# Fitting a nanobody to flavoredoxin Flr

A phenylalanine on a helix offered an aromatic docking surface on flavoredoxin Flr from Bacillales, in a site that also contained strands, loops and several charged side chains. All structures and outcomes here came from computation, not from measurements of binding.

Target sequence: MEQQLRNTEDHEPKNQMPVAFLEQMELATDWLHRRGAFLTTKDKEEINTMTIAWGSIGFLFGKPTLTVMVRKSRHTTQLLQASKEFTVSVPFSEDMGEKLFACGTQSGRTVDKISTCQLTLADSQVIDTPVIGDCERYYECKVIVAQEITAPVLSEEIRQEHVIADDPYYCYIGEIVHC

Starting nanobody: QVQLQESGGGLVQPGGSLRLSCAASGFTFSSYWMYWVRQAPEKGLEWVSTITDDSSITYYKDSVKGRFTVSRDNAKNTLYLQMNSLKPEDAAQYYCAKDKTLDRSDFGDIDDTVYRGQGTQVTVSS

Modelled complex:
Amino acid sequence: MEQQLRNTEDHEPKNQMPVAFLEQMELATDWLHRRGAFLTTKDKEEINTMTIAWGSIGFLFGKPTLTVMVRKSRHTTQLLQASKEFTVSVPFSEDMGEKLFACGTQSGRTVDKISTCQLTLADSQVIDTPVIGDCERYYECKVIVAQEITAPVLSEEIRQEHVIADDPYYCYIGEIVHC
Amino acid sequence: QVQLQESGGGLVQPGGSLRLSCAASGFTFSSYWMYWVRQAPEKGLEWVSTITDDSSITYYKDSVKGRFTVSRDNAKNTLYLQMNSLKPEDAAQYYCAKDKTLDRSDFGDIDDTVYRGQGTQVTVSS
């Protein structure tokens, strides 16, 4: 029997997923892997930002996703559990890359770091949690999975190298709702 | 039993040079990013430099960029900081630091997430 696979208005198949999250994914993943990015969270009026150099961009549950891991002890974990939102701001520039480590290694509250490192909070397009302005790539995320990663589920090598007793990671999978 | 032992500090005149070393043991040095941080009297810890596990990327605080060079020798488990054109504001206790784990999701507070050694004093006389 007939099956028309093609409508006439554009050449993209109707069942292809949006590809926006794929744009600059290689560069963003390189930054998450080797250079760093800002992980920002907000609950009510409390904002926290920290530097990460772990993460993945992928596709799970039929959605574009960005995965981060944060230790249970971190203030970021409290904010994420409450708001279920986060942003990842990726600099793509050497000058901002150096600000990642300058700010990430200073003692103090996020507000003090933003002032002393001359960072800019900027509004997100979709979610309430802000981004770190002057970056080149932004991922706005809503948490769809929050899972504590306990020691028994880790391979022995990872357990030996990455686990601090009493302070496991939480794995947060975020749906990318804007990028 | 992570051990970090800094050395090479001392008294130097403005414009002088020092080379700091950090001998590391008790962990797989070549798997960790390493840091130099410093603390002047009545100030908090201040980040100075970062080097990746394979030395492919280095970062510097703006005020030391062009004057300081971080390097490592993974075969000798040693981290280095070459400090040139020293200024009075560089005077501080210098520490090498490592993350407590291979965690790269948590650079936001060096007091809670790193081990550091006893430090070595750098004094720049006027």

Numbering runs sequentially along each chain. Initially, binder W33, W47, Y59 and F107 surrounded that phenylalanine, target F101. CDR2 met target R34, while CDR3 stretched across the strands.

## The helical face and CDR3

Trial 1 combined T50→W in CDR2 with G108→S in CDR3, and the modelled interface deteriorated. The original residues had only grazed target F101 and G104, respectively. The variant could not be placed reliably, leaving the cause unclear.

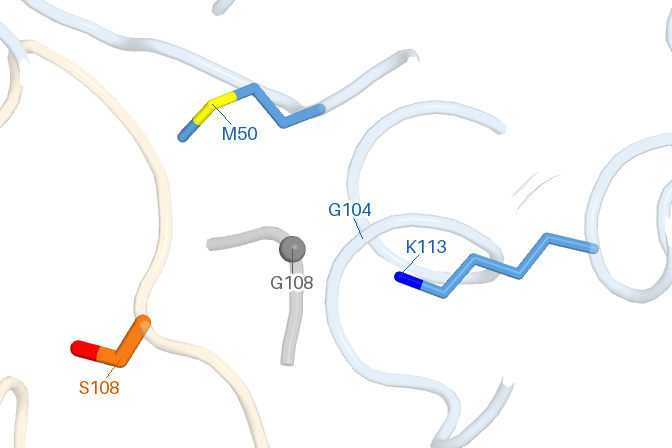
G108→S near target M50, G104 and K113, with the old residue gray, the new one orange and the target blue. In every panel, a dashed line is a polar contact in that particular model; the text counts only contacts that most of the models share.

Trial 2, I57→W in CDR2 with L102→H in CDR3, gave a poorer predicted binder. Tryptophan kept target R35 but exchanged R34 for W31 and E94. Histidine left target E161 and H162 for A53 and W54. The whole binder shifted, perhaps to accommodate the rings.

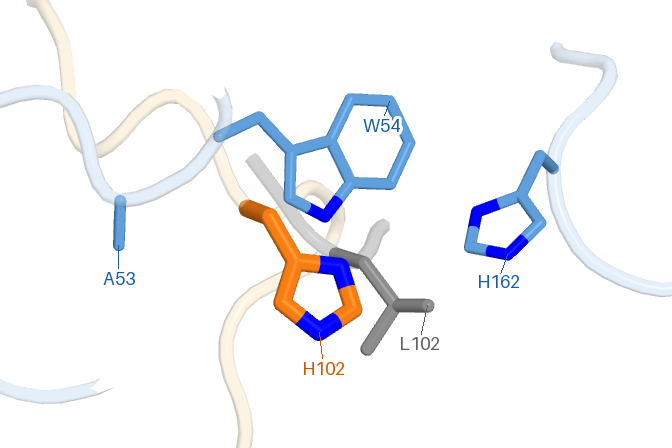
L102→H beside target A53, W54 and H162.

In trial 3, I110→L in CDR3 raised predicted affinity, and this variant became the current lead. Isoleucine had rested against target T105, whereas leucine found no lasting partner. The benefit may have been indirect, as framework W47 moved toward target G97 and E98.

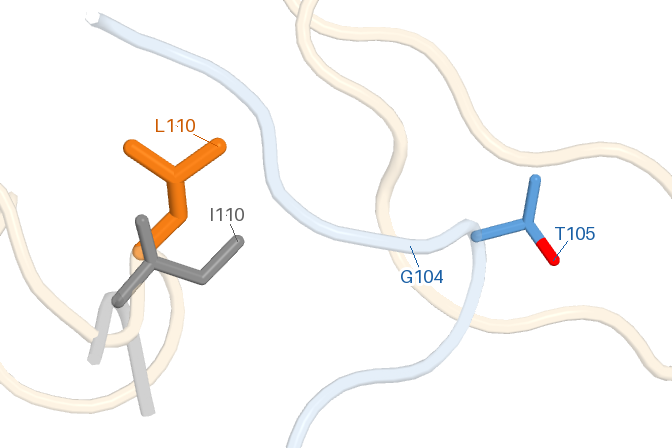
I110→L beside target G104 and T105.

Trial 4 paired L102→K with F107→E in CDR3; the modelled interface improved, and both were kept. Lysine preserved leucine's contact with target E161 and added a salt bridge. Position 107 left target F101 for a polar pocket, where glutamate hydrogen-bonded to N48, T76 and the H75 backbone and paired with K113. Both new charges thus found plausible complements.

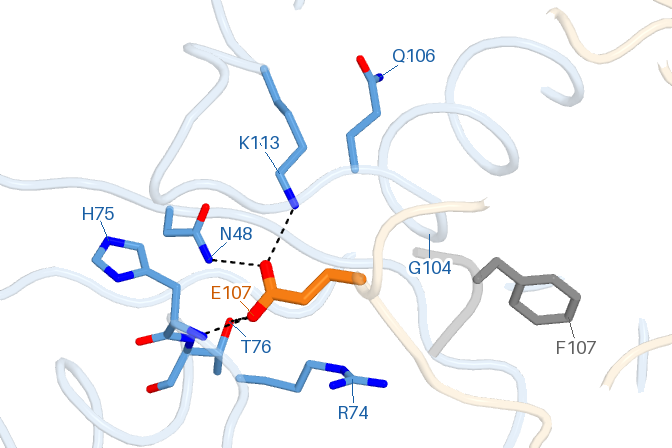
F107→E among target N48, R74, H75, T76 and K113.

## The strands and flanking arginines

With D99→K and R104→H in CDR3, trial 5 produced a better predicted binder, which became the current lead. Position 99 had no stable target contact before or after. Arginine had lain against target A53 and W54, while histidine merely brushed T51 and A53. These contacts did not explain the gain.

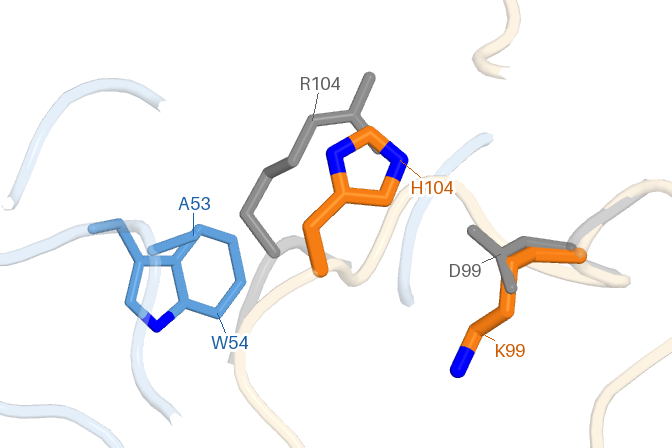
R104→H and D99→K, with target A53 and W54.

Trial 6 introduced D53→R in CDR2 and G108→R in CDR3, and predicted affinity fell sharply. Position 53 lost its salt bridge to target R34, arginine 108 came close to target R74, and the binder shifted. Added positive charge probably suited this arginine-bearing surface poorly.

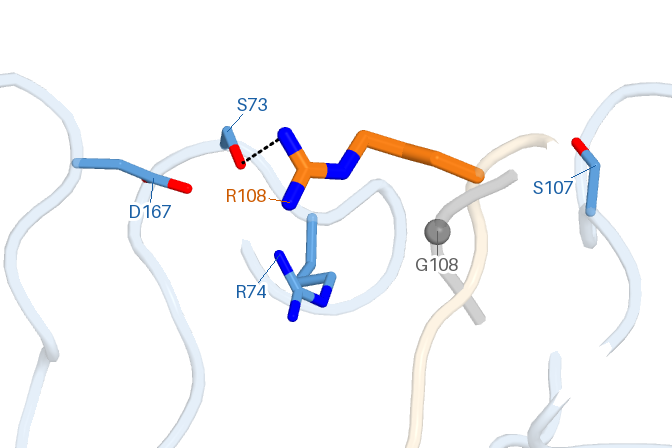
G108→R near target S73, R74, S107 and D167.

Trial 7, S56→Y in CDR2 with S105→V in CDR3, left predicted affinity about level, and neither was kept. Tyrosine leaned on target R34, which serine had only skimmed. Valine traded hydrogen bonds to target A53 and W54 for packing against T51 and A53, so gains and losses may have cancelled.

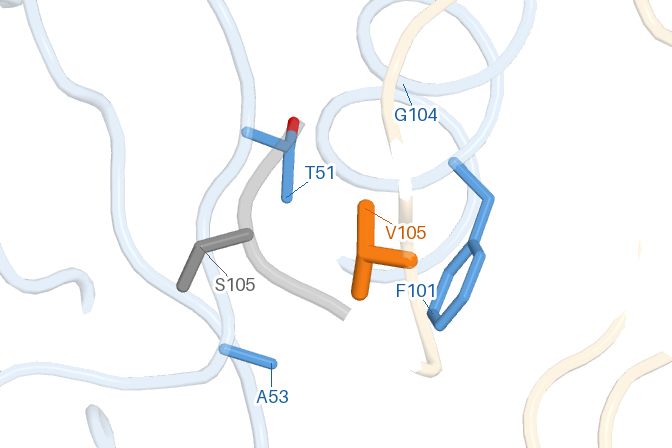
S105→V among target T51, A53, F101 and G104.

Trial 8 made D106→H and E107→M in CDR3, yielding a far poorer predicted binder. The acids had formed salt bridges with target R74 and K113, respectively. In the altered pose, histidine lay against target L100 and F101 and methionine made little contact, suggesting that the loop had lost its anchors.

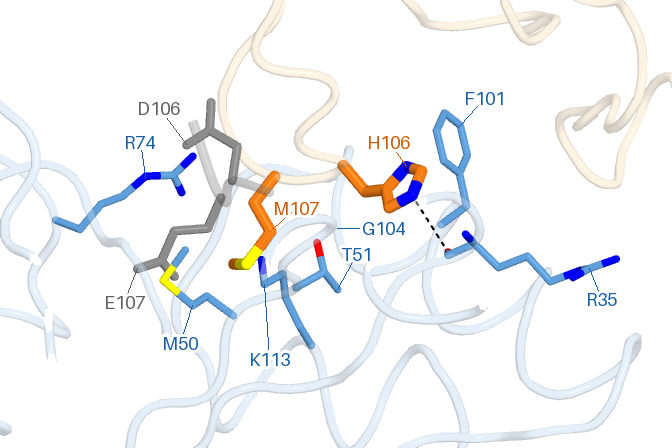
D106→H and E107→M, with target T51, R74, F101 and K113.

After D53→S and K102→E in trial 9, the modelled interface deteriorated greatly. Serine gave up the salt bridge to target R34. Glutamate contacted target H162 instead of lysine's partner E161, plausibly because the two acids repelled each other.

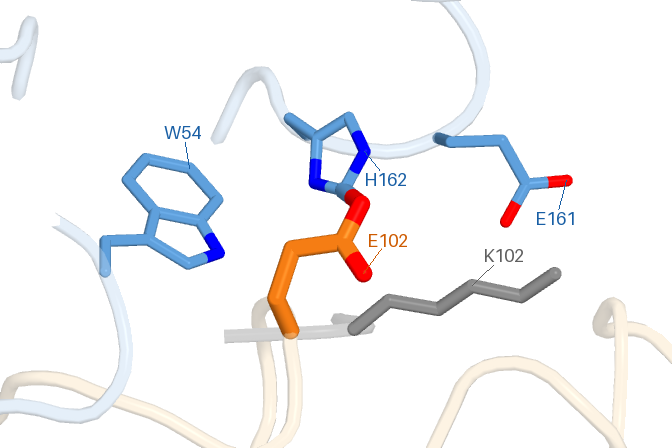
K102→E near target W54, E161 and H162.

Trial 10 tested S105→T with D106→T, and predicted affinity fell. Threonine 105 still touched target I52 and W54 but lacked serine's hydrogen bonds. Threonine 106 kept the backbone bond to target T51 but, being neutral, could not replace the salt bridge to R74, a possible cause of the decline.

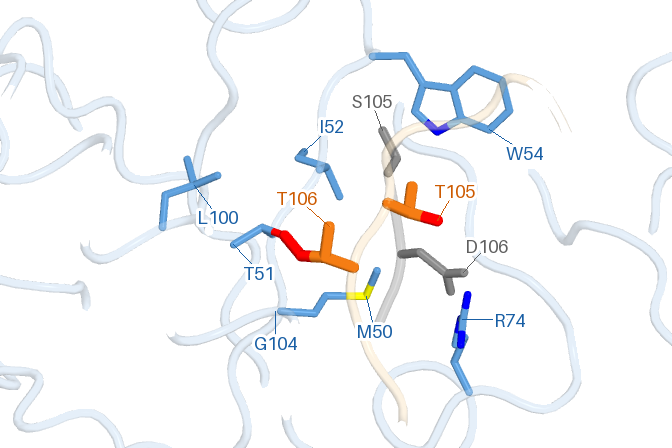
S105→T and D106→T among target M50, T51, I52, W54 and R74.

## CDR3 and the pocket's surroundings

Trial 11 made the single change D109→L, and the result was a much poorer predicted binder. Aspartate had hydrogen-bonded to the backbone of target S107; leucine lay against T105 instead. Framework K61 also lost its salt bridge to target E98. Nonpolar contact apparently could not compensate.

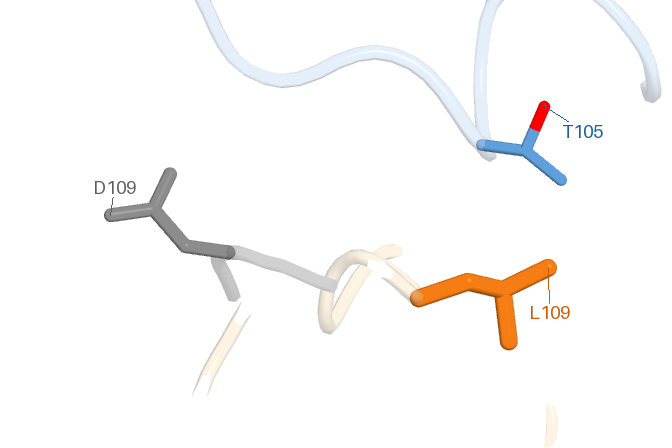
D109→L beside target T105.

In trial 12, S105→G and T113→V improved the modelled interface, and both entered the current lead. Glycine surrendered serine's hydrogen bonds to target A53 and W54, while position 113 went from grazing target R74 to resting on T105. Backbone freedom or the added packing may have helped, but their effects were not separated.

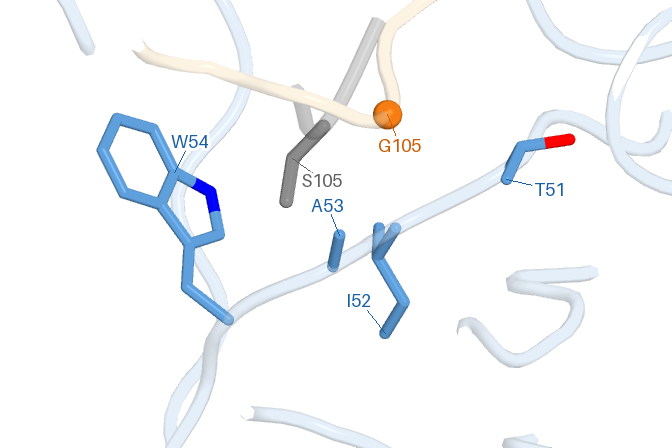
S105→G beside target T51, I52, A53 and W54.

Trial 13 combined E107→K with D109→N, and predicted affinity dropped steeply. As the binder shifted, lysine lay outside the polar pocket, against target residues including R35 and F101, perhaps repelled by K113. Asparagine lost aspartate's hydrogen bond, which in the current lead went to target T110.

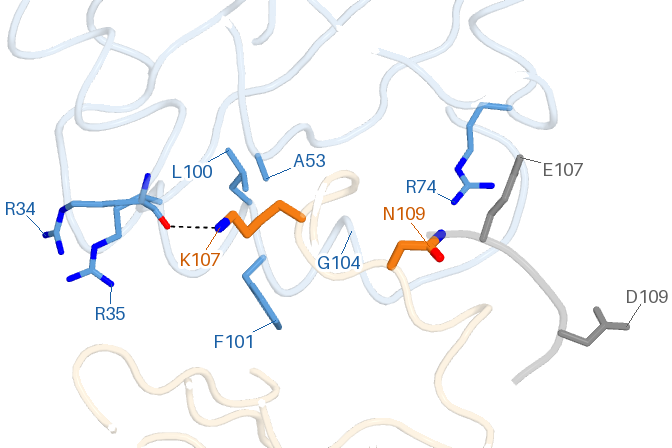
E107→K and D109→N, with target R34, R35, R74, F101 and G104.

With D103→Y alone in trial 14, the modelled interface deteriorated severely. Aspartate had touched target W54 and hydrogen-bonded to Y169. Tyrosine met target H162 instead, the pose moved, and binder D106 lost its backbone bond to target T51. The ring was probably too bulky for the original arrangement.

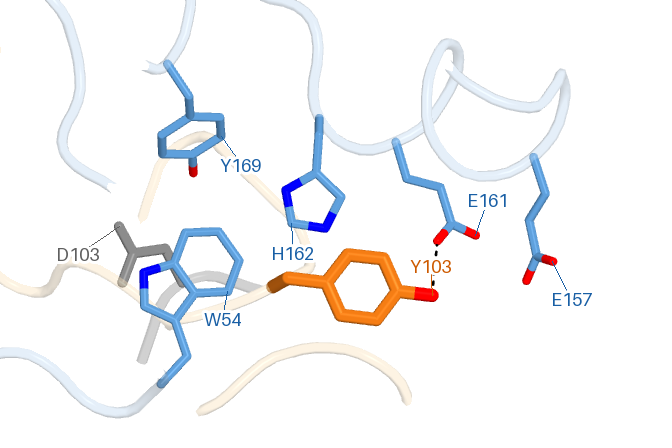
D103→Y among target W54, E161, H162 and Y169.

Trial 15, E107→F, restored the starting residue and gave a far poorer predicted binder. Phenylalanine settled against target T51, A53, L100 and F101 in a shifted pose, abandoning the pocket's hydrogen bonds and the K113 salt bridge. This change isolated position 107, suggesting that its polar network was worth more than aromatic packing.

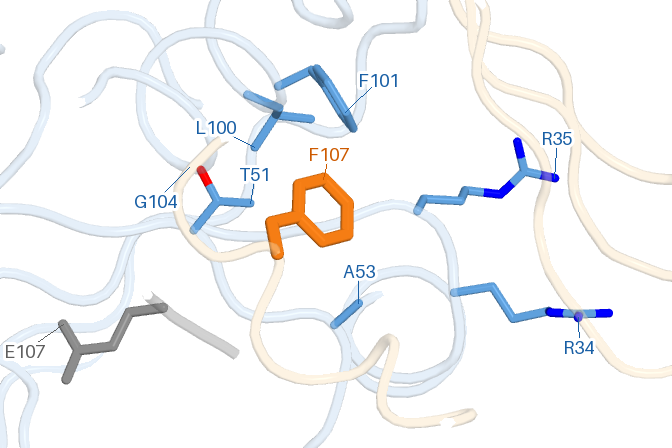
E107→F among target T51, A53, L100 and F101.

## The whole interface

The best design came from trial 12 and carried D99→K, L102→K, R104→H, S105→G, F107→E, I110→L and T113→V. It was a far better predicted binder than the start, with a confidently modelled interface.

Final nanobody: QVQLQESGGGLVQPGGSLRLSCAASGFTFSSYWMYWVRQAPEKGLEWVSTITDDSSITYYKDSVKGRFTVSRDNAKNTLYLQMNSLKPEDAAQYYCAKKKTKDHGDEGDLDDVVYRGQGTQVTVSS

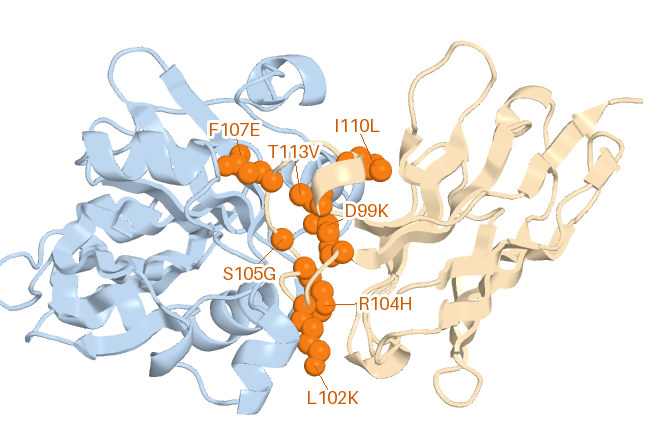
The final complex, with the target pale blue, the binder pale orange and side chains differing from the start as orange spheres.

The predictions favored acidic anchors in CDR3, most clearly binder E107 in the pocket formed by target N48, T76 and K113. Single changes also supported short, polar aspartates at binder 103 and 109, facing target Y169 and T110. Paired changes gave less certain support to binder D106 opposite target R74, binder K102 opposite target E161, and glycine 105 together with valine 113.

Around these anchors, binder Y35, V37, W47 and L110 covered target F101 with aromatic and aliphatic side chains, while binder D54 and S56 held target R34. The predictions disfavored replacing the CDR3 anchors with hydrophobic or bulky residues, and designs that placed like charges opposite target R74, K113 or E161.